# Residue swaps in a 90-residue minibinder against *Vallitalea* dihydrofolate reductase

The target is dihydrofolate reductase from *Vallitalea*; the stretch modelled may be one domain of it.

Target sequence: MNLIVAVDNNWAVGYKGGLLTYLPGDLPYFKEKTMNKVVVMGRKTLESLPKGKPLKGRKNVILTRDKNFSCENTVICHSKDEVIEYIRQFEAEDVLVIGGAEIYNLFMNSCKKAYVTRIYSELPADKYINNMDELENWGITWKSDINVHEGIEYQWTLYENREM

Starting binder sequence: MITEEAIKTLRKLLKSEEARKEQKEGARYYAEKLGDEESKRIAEIIASLIEEAGYEEEVSDEKAIRILRLMEKAGFSDQEIRNIVYGMLL

Co-folded model of the target and the binder:
């Protein structure tokens, strides 16, 4: 399995139940990487999506402790192990974790690749993931050119897990 | 959340029947979630302005700005406004 995430300089991922900032150039990249694939997310991430609906054209796997939770057109799992068992039927490259912070941190060392959008700013934030630059098993293998949106620089990067 | 990019993007998307449908549904959804009658009334005004844009040859900056300001007045958060305006691009 892999992950896709946007982080600021402090490895923040969220603020007040939403994204750190809006990068319209990052939307096509996210869609390209996730379309026709399996996406794994927490319940709060599902609820932050447009109208609280699962992403179209993708298989949505929701991890929640709430055994009474249901949502049309989703697969509900109640543990990390249930998610891992469910995704065995798919190729590892076709499964991406898309958030939130707790879900990223829970699956980070089960991932082979991380598509990390680096936002070169310090943004208002209340959700963070582990700094992958401080993890010995993770290393950068590719970087895009620098992109700019409204004075904020950002860059697409690929991290790879040496222990996967 | 009224930016030049938001105005330009909203003007472009208002030309699409599919986009207008999603945006009207989004405004109504978030107003229902808030649960108060003022938000619901404002969401219907937003939906009406979105529908009107479908009959216009070009959508003005002023109409786009008015729609965005009504979303703020309805009490929608920045993320909810982004979901209404941009969410169909996900």
């Amino acid at each position: 399995m892999n992950l896709i995430v946007a982080v600021d300089n402090n490895w923040a991922v969220g603020y007040k139940g939403g994204l750190l900032t809006y990068l319209p150039g990052d939307l096509p990249y996210f869609k390209e990487k996730t379309m026709n694939k399996v996406v794994v997310m927490g319940r709060k991430t599902l609820e932050s999506l447009p109208k609280g609906k699962p992403l179209k054209g993708r298989k949505n796997v929701i991890l929640t402790r709430d055994k009474n939770f249901s949502c049309e057109n989703t697969v509900i799992c109640h543990s990390k192990d249930e998610v891992i068992e469910y995704i065995r039927q798919f190729e590892a490259e076709d499964v991406l974790v898309i958030g939130g912070a707790e879900i990223y941190n829970l699956f980070m060392n089960s991932c082979k690749k991380a598509y990390v959008t680096r936002i070169y700013s310090e943004l208002p934030a209340d959700k963070y993931i582990n700094n992958m630059d401080e993890l010995e098993n993770w290393g950068i293998t590719w970087k895009s050119d620098i992109n700019v949106h409204e004075g904020i620089e950002y860059q697409w990067t690929l991290y790879e897990n040496r222990e996967m | 959340m009224i930016t030049e990019e938001a105005i330009k993007t909203l003007r472009k998307l208002l030309k699409s029947e599919e986009a207008r449908k999603e945006q009207k549904e989004g405004a109504r959804y978030y107003a229902e979630k808030l649960g108060d009658e003022e938000s619901k009334r404002i969401a219907e005004i937003i939906a009406s302005l979105i529908e009107e844009a479908g009959y216009e040859e070009e959508v003005s900056d002023e109409k786009a700005i008015r729609i965005l300001r009504l979303m703020e007045k309805a009490g929608f958060s920045d993320q909810e406004i982004r979901n209404i305006v941009y969410g169909m691009l996900l």

All structures and outcomes below are computed: each change in binding was judged by the interface score of a structure prediction model, and nothing was measured in the laboratory.

## Glutamate 22 to aspartate, glutamate 25 to lysine, tyrosine 29 to histidine

This candidate changed three positions on the binder's helix 2: glutamate 22 to aspartate, glutamate 25 to lysine and tyrosine 29 to histidine. Its predicted affinity decreased sharply, and the starting design remained the incumbent. There, Glu22 formed salt bridges with target Lys51 and Lys56, Glu25 formed another with Lys51, and Tyr29 lay against Lys51. The model could not place the new side chains with confidence. Lysine 25 would bring positive charge towards a positive patch, which probably hurt, though the three swaps were not separated.

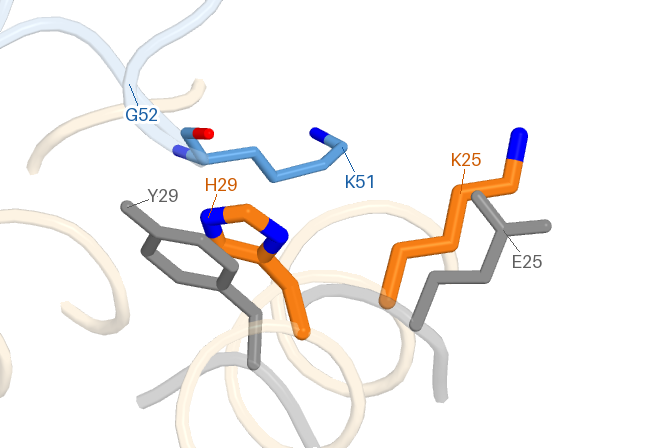
Binder swaps tyrosine 29 to histidine and glutamate 25 to lysine near target Lys51 and Gly52, with old side chains in gray, new ones in orange and target residues in blue. In every panel, a dashed line is a polar contact in that particular model; the text counts only contacts that most of the models share.

## Threonine 3 to glutamine, tyrosine 86 to glutamine, methionine 88 to glutamate

The next candidate combined threonine 3 to glutamine, near the binder's start, with tyrosine 86 to glutamine and methionine 88 to glutamate on helix 5. It showed a large predicted loss, so the incumbent stayed. Tyr86 had rested on target Tyr22, while Thr3 and Met88 had only marginal contact with Glu150 and Lys31. None of the replacements had a reliable modelled position. Losing an aromatic ring beside Tyr22 is a plausible contributor, but the contacts cannot divide the blame.

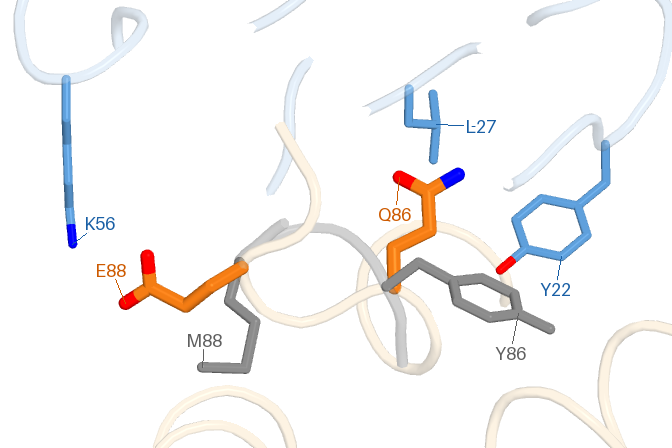
Binder swaps tyrosine 86 to glutamine and methionine 88 to glutamate near target Tyr22, Leu27 and Lys56.

## Tyrosine 30 to valine, glutamine 79 to leucine

Here tyrosine 30 on helix 2 became valine and glutamine 79 on helix 5 became leucine. The pair was inferior to the incumbent by the score and was not kept. The side chain of Tyr30 had hydrogen-bonded to the backbone of target Lys51, and that of Gln79 to the backbone of Leu19. Val30 made no lasting contact, and Leu79 only grazed Gly17 and Gly18. Neither new side chain can form such hydrogen bonds, which probably explains the loss, though not how much each swap cost.

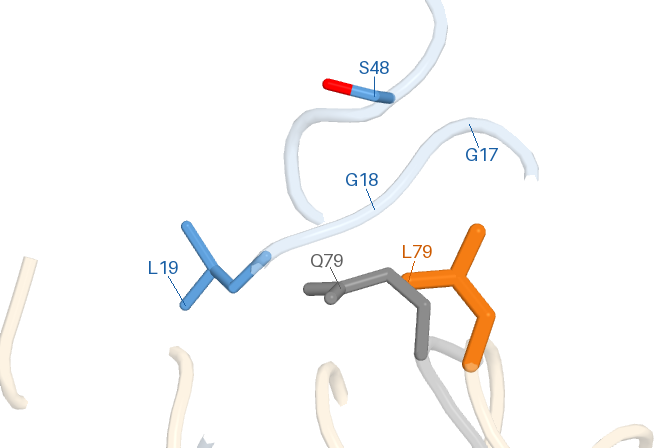
Binder swap glutamine 79 to leucine near target Gly17, Gly18, Leu19 and Ser48.

## Arginine 82 to methionine, tyrosine 86 to phenylalanine

Two helix 5 residues facing target Tyr22 were changed: arginine 82 to methionine and tyrosine 86 to phenylalanine. The predicted effect was close to nil, and the incumbent was retained. Met82 kept the contact with Tyr22 and added Leu19; Phe86 still lay on Tyr22. Elsewhere, the binder's Glu5 reached Tyr22, but Leu90 lost Leu27 and Glu4 came near the like-charged Glu150. These mixed changes may have offset one another.

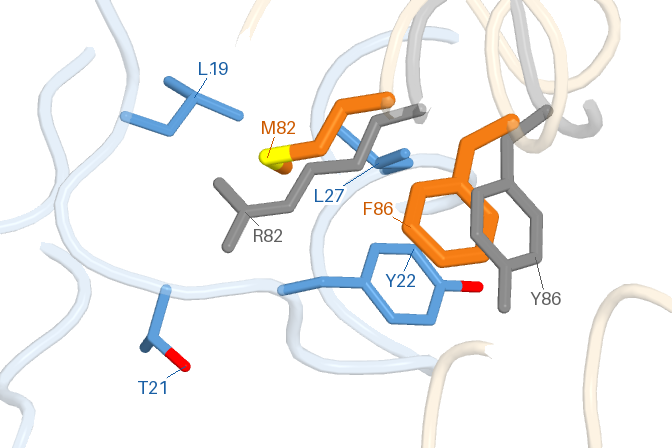
Binder swaps arginine 82 to methionine and tyrosine 86 to phenylalanine near target Leu19, Thr21, Tyr22 and Leu27.

## Glutamate 5 to glycine, tyrosine 29 to isoleucine, leucine 90 to valine

This candidate joined glutamate 5 to glycine on helix 1, tyrosine 29 to isoleucine on helix 2 and leucine 90 to valine at the C-terminus. Predicted affinity fell steeply, leaving the incumbent in place. Glu5 had covered target Pro24 and His149, Tyr29 had covered Lys51, and Leu90 had sat among Leu27, Phe30 and Pro50. No confident placement emerged for the new residues. All three swaps removed side-chain bulk, a likely but unseparated cause.

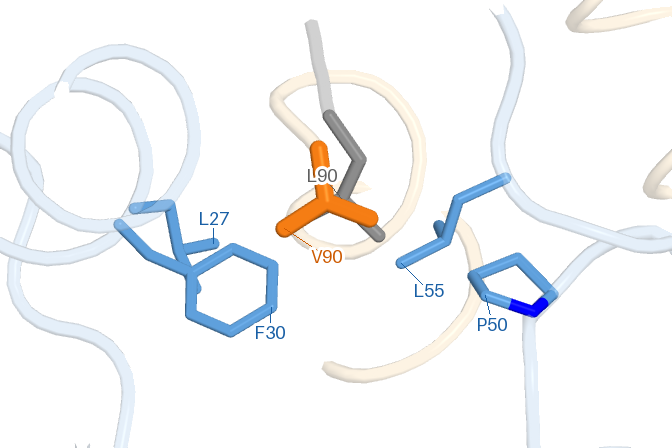
Binder swap leucine 90 to valine near target Leu27, Phe30, Pro50 and Leu55.

## Arginine 82 to tyrosine

Arginine 82, on helix 5, was changed alone, to tyrosine. The predicted effect was positive, and this candidate became the incumbent. Arginine had touched only target Tyr22, whereas Tyr82 contacted Leu19, Tyr22 and Leu27. The binder's Met1 and Asp78 also gained contact with Tyr22, while Tyr86 moved from Tyr22 to Pro24. An aromatic ring probably suits this mostly nonpolar surface better than a charged chain does, and here no other swap shares the credit.

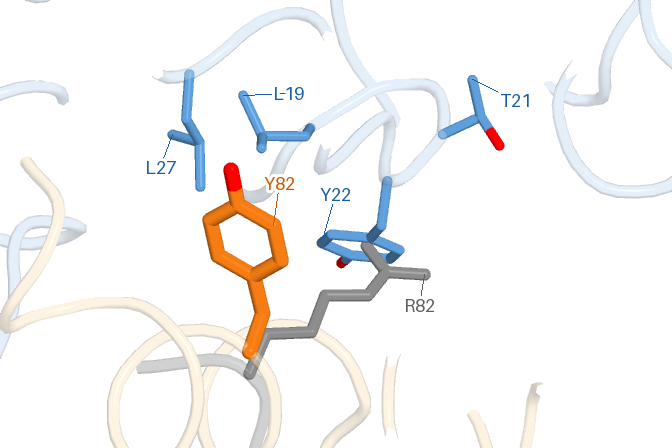
Binder swap arginine 82 to tyrosine near target Leu19, Thr21, Tyr22 and Leu27.

## Lysine 21 to glutamate, asparagine 83 to histidine, glycine 87 to alanine

Onto the Tyr82 design went lysine 21 to glutamate on helix 2, plus asparagine 83 to histidine and glycine 87 to alanine on helix 5. The result was a predicted loss, and the incumbent held. Position 21 had no steady target contact before or after. His83 kept asparagine's hydrogen bond to the backbone of target Ser48 and its contact with Pro50, which Ala87 also touched. However, the unchanged Gln79 lost its contact with Gly18 and its hydrogen bond to the backbone of Leu19. That loss may matter more than the local gains, but the contacts do not show which swap caused it.

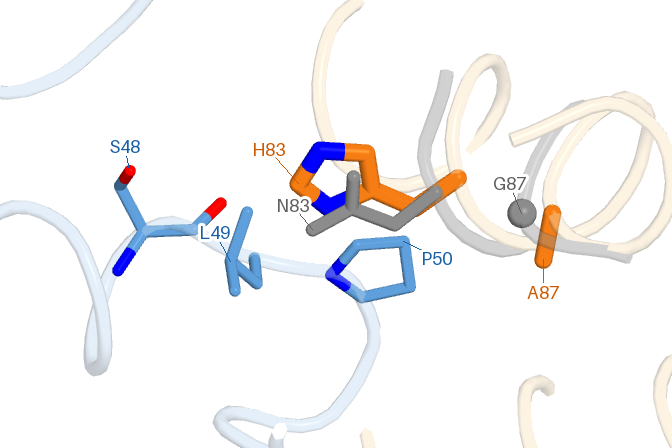
Binder swaps asparagine 83 to histidine and glycine 87 to alanine near target Ser48, Leu49 and Pro50.

## Glutamine 79 to asparagine

Glutamine 79 was shortened to asparagine, with no other change. By the score, the candidate was level with the incumbent, which was kept. Gln79 had touched target Gly18, with its side chain hydrogen-bonded to the backbone of Leu19 and its own backbone to Tyr22. Asn79 stayed on Gly18, but its side chain bonded to the backbone of Ser48 instead. One polar contact probably stood in for another.

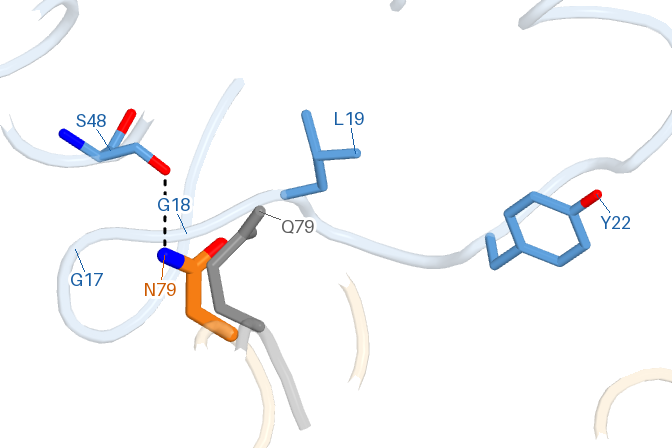
Binder swap glutamine 79 to asparagine near target Gly17, Gly18, Leu19, Tyr22 and Ser48.

## Leucine 90 to isoleucine

At the C-terminus, leucine 90 was changed to isoleucine alone. Predicted affinity was essentially unchanged, so the swap was not carried forward. Ile90 kept target Leu27 and Pro50 and the backbone hydrogen bond to Arg58, but lost Phe30. The binder's Glu22 also lost its salt bridge with Lys56, and Leu89 its contact with Leu27. Similar size and greasiness may explain the tolerance at position 90, although the contacts alone would have suggested a small loss.

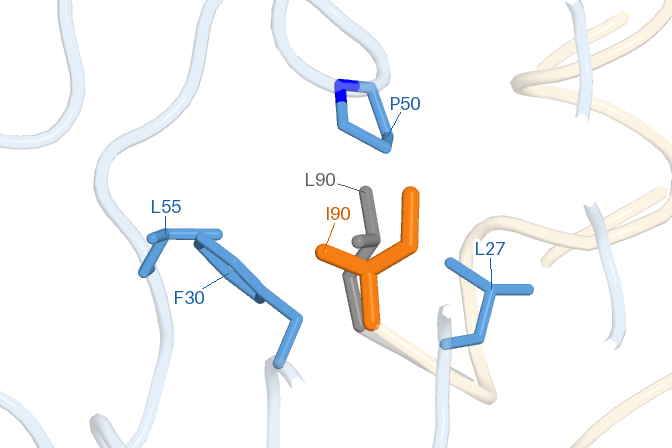
Binder swap leucine 90 to isoleucine near target Leu27, Phe30, Pro50 and Leu55.

## Glutamate 5 to arginine, tyrosine 82 to histidine, leucine 89 to methionine

Glutamate 5 became arginine, tyrosine 82 became histidine and leucine 89 became methionine. This trio was inferior by the score, and the incumbent survived. Arg5 still lay on target Pro24 and His149, and Met89 still met Leu27. His82 kept Tyr22 and Leu27 but lost Leu19. The smaller, more polar ring at position 82 is one possible reason, though the swaps were tested only together.

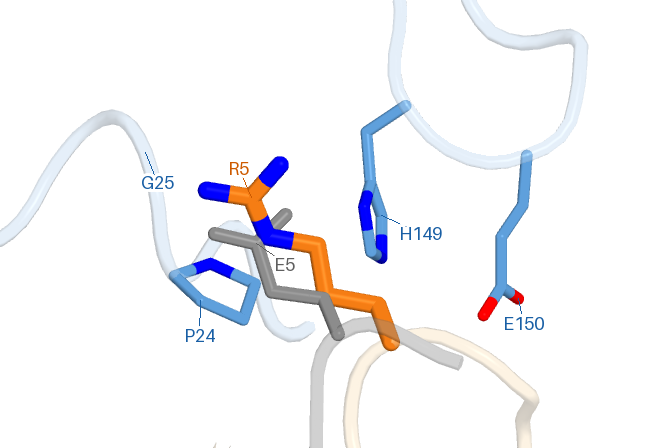
Binder swap glutamate 5 to arginine near target Pro24, Gly25, His149 and Glu150.

## Glutamate 5 to methionine, glutamine 79 to histidine, leucine 90 to glutamine

This candidate carried glutamate 5 to methionine, glutamine 79 to histidine and leucine 90 to glutamine. The score barely separated it from the incumbent, which stayed. Met5 held target Pro24 and His149. His79 gained contacts with Tyr22 and Ser48, including hydrogen bonds, while Gln90 kept Leu27 and the backbone bond to Arg58 but lost Phe30 and Pro50. Gains at position 79 may have balanced losses at position 90, where a polar side chain covered less of the nonpolar surface.

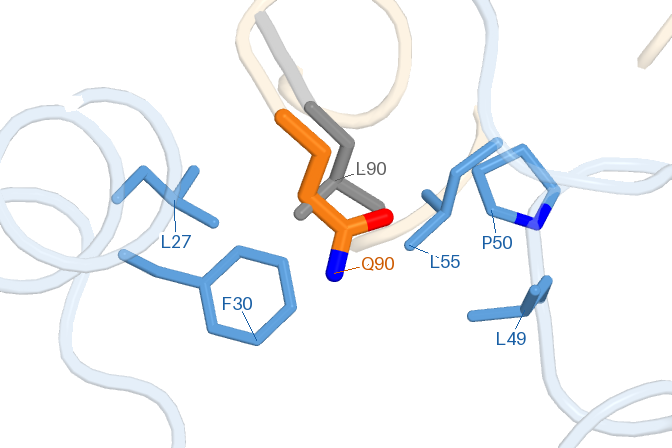
Binder swap leucine 90 to glutamine near target Leu27, Phe30, Leu49, Pro50 and Leu55.

## Tyrosine 29 to isoleucine, glutamine 79 to arginine

Tyrosine 29 was changed to isoleucine and glutamine 79 to arginine. The predicted effect was strongly negative, and the incumbent stood. Ile29 still lay on target Lys51, and the binder's Glu25 gained contact there. Arg79 gave up Gly18 and the bond to the backbone of Leu19 for Tyr22, Ser48 and a hydrogen bond to the backbone of Gly17. With so many contacts kept or replaced, the contact list does not account for the size of the drop.

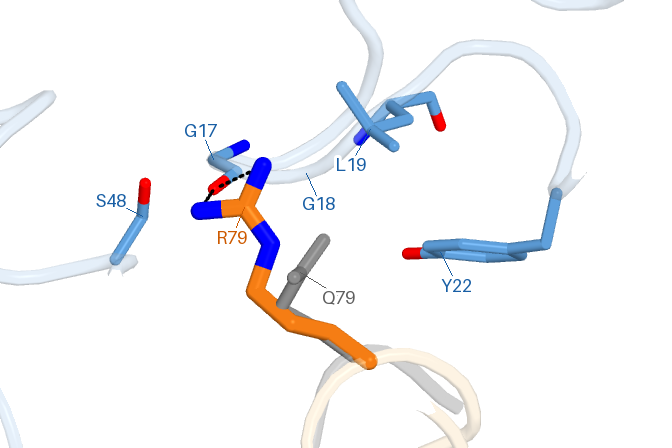
Binder swap glutamine 79 to arginine near target Gly17, Gly18, Leu19, Tyr22 and Ser48.

## Glutamate 5 to tyrosine, leucine 90 to phenylalanine

Two aromatic residues were introduced: glutamate 5 to tyrosine on helix 1 and leucine 90 to phenylalanine at the C-terminus. Predicted affinity increased, and the candidate became the incumbent. Tyr5 covered the same target residues as glutamate had, Pro24 and His149. Phe90 kept Leu27, Pro50 and the backbone hydrogen bond to Arg58, exchanging Phe30 for Leu55. Larger aromatic surfaces probably fill these nonpolar contacts better, but the gain belongs to the pair.

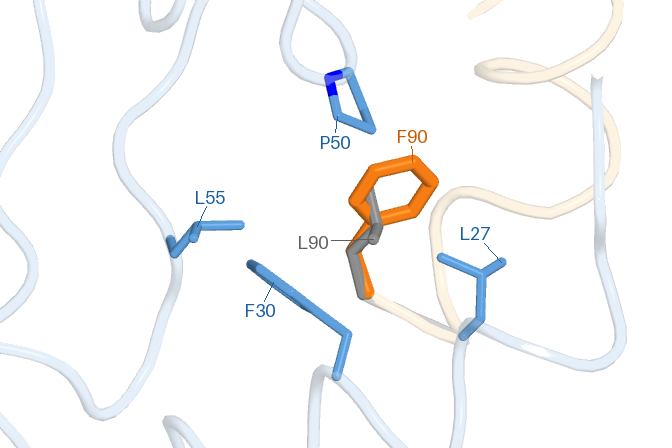
Binder swap leucine 90 to phenylalanine near target Leu27, Phe30, Pro50 and Leu55.

## Glutamine 79 to lysine, asparagine 83 to histidine

On helix 5, glutamine 79 became lysine and asparagine 83 became histidine. The pair gave a predicted loss and was set aside. Lys79 replaced the bond to the backbone of target Leu19 with one to Gly17 and touched Tyr22 and Ser48. His83 kept the bond to the backbone of Ser48 and added Leu49 to Pro50. Meanwhile, the binder's Met1 and Asp78 both lost Tyr22, which may have outweighed the local gains.

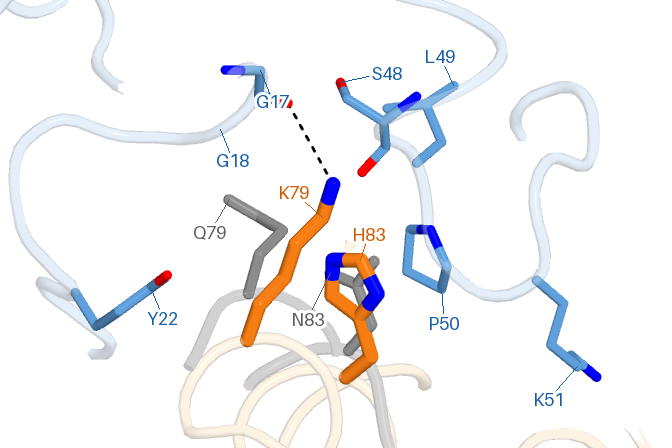
Binder swaps glutamine 79 to lysine and asparagine 83 to histidine near target Gly17, Gly18, Tyr22, Ser48, Leu49, Pro50 and Lys51.

## Tyrosine 86 to valine, leucine 89 to tyrosine

Tyrosine 86 was cut down to valine while leucine 89 was enlarged to tyrosine. The candidate was inferior by the score, and the incumbent was kept. Both new residues lay on target Leu27, which Tyr86 had only brushed and Leu89 had already covered. Elsewhere, Asp78 lost Tyr22, Gln79 lost its backbone bond to Tyr22, and Glu4 came near Glu150. That approach of like charges may have contributed, despite new contacts from the binder's Tyr5 to Tyr22 and Glu150.

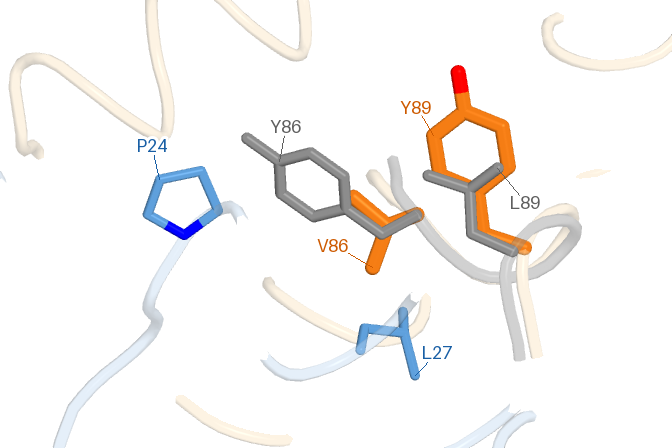
Binder swaps leucine 89 to tyrosine and tyrosine 86 to valine near target Pro24 and Leu27.

## Glutamate 4 to aspartate, tyrosine 82 to tryptophan

Glutamate 4 on helix 1 became aspartate, and tyrosine 82 on helix 5 became tryptophan. Predicted affinity dropped by a large margin, so neither swap advanced. Trp82 held target Leu19 and Tyr22 and gained Thr21, but lost Leu27. Met1, Asp78 and the backbone of Gln79 also let go of Tyr22, although Tyr5 and Tyr86 reached it. The bulkier ring may have disturbed its surroundings; Asp4, slightly touching like-charged Glu150, clouds that reading.

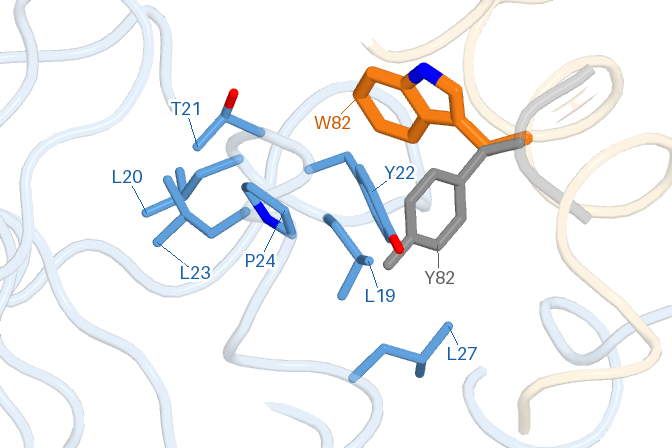
Binder swap tyrosine 82 to tryptophan near target Leu19, Leu20, Thr21, Tyr22, Leu23, Pro24 and Leu27.

## Tyrosine 82 to phenylalanine, methionine 88 to lysine

Tyrosine 82 was changed to phenylalanine and methionine 88 to lysine. No clear predicted gain or loss followed, and the incumbent remained. Phe82 kept target Leu19, Tyr22 and Leu27 and added Leu23 and Pro24. Lys88, like methionine, had only slight contact with Lys31. Keeping the aromatic ring probably preserved most of what position 82 offered, even without the hydroxyl.

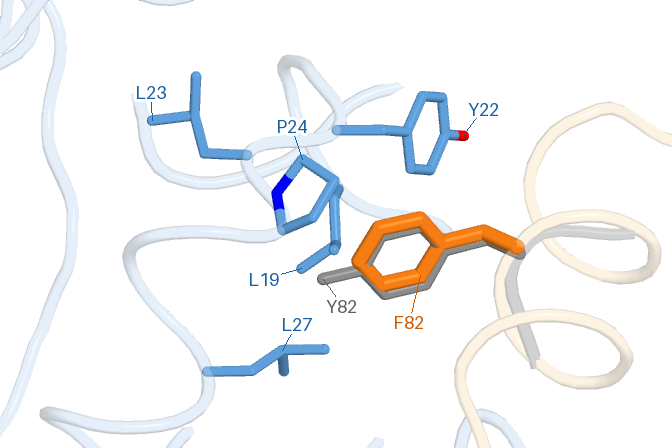
Binder swap tyrosine 82 to phenylalanine near target Leu19, Tyr22, Leu23, Pro24 and Leu27.

## Glutamate 25 to aspartate, glycine 26 to isoleucine, asparagine 83 to histidine

This candidate combined glutamate 25 to aspartate and glycine 26 to isoleucine on helix 2 with asparagine 83 to histidine on helix 5. It was superior by the score and replaced the incumbent. Asp25 kept the salt bridge with target Lys51, and Ile26 turned a marginal contact with that lysine into a fuller one. His83 kept its bond to the backbone of Ser48 and its contact with Pro50, adding Leu49. The extra side-chain surface at positions 26 and 83 probably helped, even though Glu22 lost its salt bridge with Lys51 and Gln79 its bond to the backbone of Leu19. No swap can be credited alone.

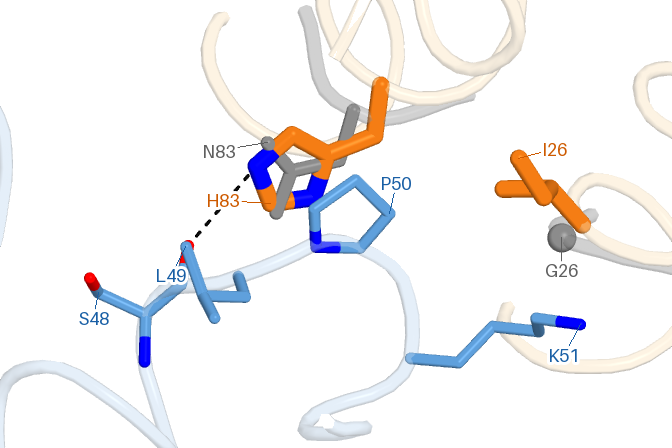
Binder swaps asparagine 83 to histidine and glycine 26 to isoleucine near target Ser48, Leu49, Pro50 and Lys51.

## The best design and what this target wants

The last incumbent was the best design overall, with a large predicted gain over the starting design. It carries tyrosine 5, aspartate 25, isoleucine 26, tyrosine 82, histidine 83 and phenylalanine 90.

Final binder sequence: MITEYAIKTLRKLLKSEEARKEQKDIARYYAEKLGDEESKRIAEIIASLIEEAGYEEEVSDEKAIRILRLMEKAGFSDQEIYHIVYGMLF

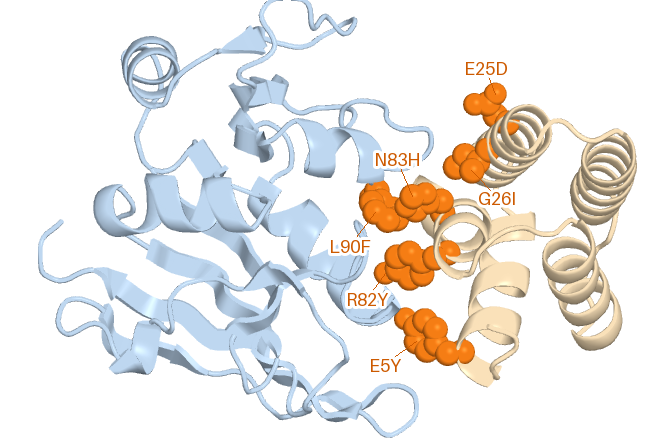
The whole final complex, with the target in pale blue, the binder in pale orange and the side chains that differ from the starting design as orange spheres.

The predictions favor an aromatic residue at position 82, against target Tyr22, Pro24 and Leu27. This is the clearest lesson, because arginine to tyrosine was tested alone. Phenylalanine looked equivalent, and methionine matched the original arginine, each alongside another swap; candidates with histidine or tryptophan fared worse, again in combinations.

Positions 5 and 90 suit broad, largely nonpolar side chains, over Pro24 and His149 and over Leu27, Pro50 and Leu55 respectively. Tyrosine and phenylalanine won there as a pair. Isoleucine alone was neutral at 90, while glycine at 5 and valine at 90 appeared in a candidate that lost heavily.

Around Lys51, the predictions favor acidic residues at 22 and 25 and contact from position 26. Tyrosine is the safer choice at 29, since every candidate that replaced it lost heavily, and probably at 30, where its side chain bonds to the target's backbone. Lysine at 25 is best avoided, although it was never tested alone.

Position 79 wants a modest polar side chain: asparagine alone was neutral, and histidine was tolerated in a combination. Leucine, lysine and arginine all appeared in losing candidates. Histidine at 83 keeps the bond to Ser48's backbone, but its record was mixed, with two losses and one gain in different company. At 86 and 89, the tyrosine and leucine already present are sensible defaults, as no replacement brought a predicted gain.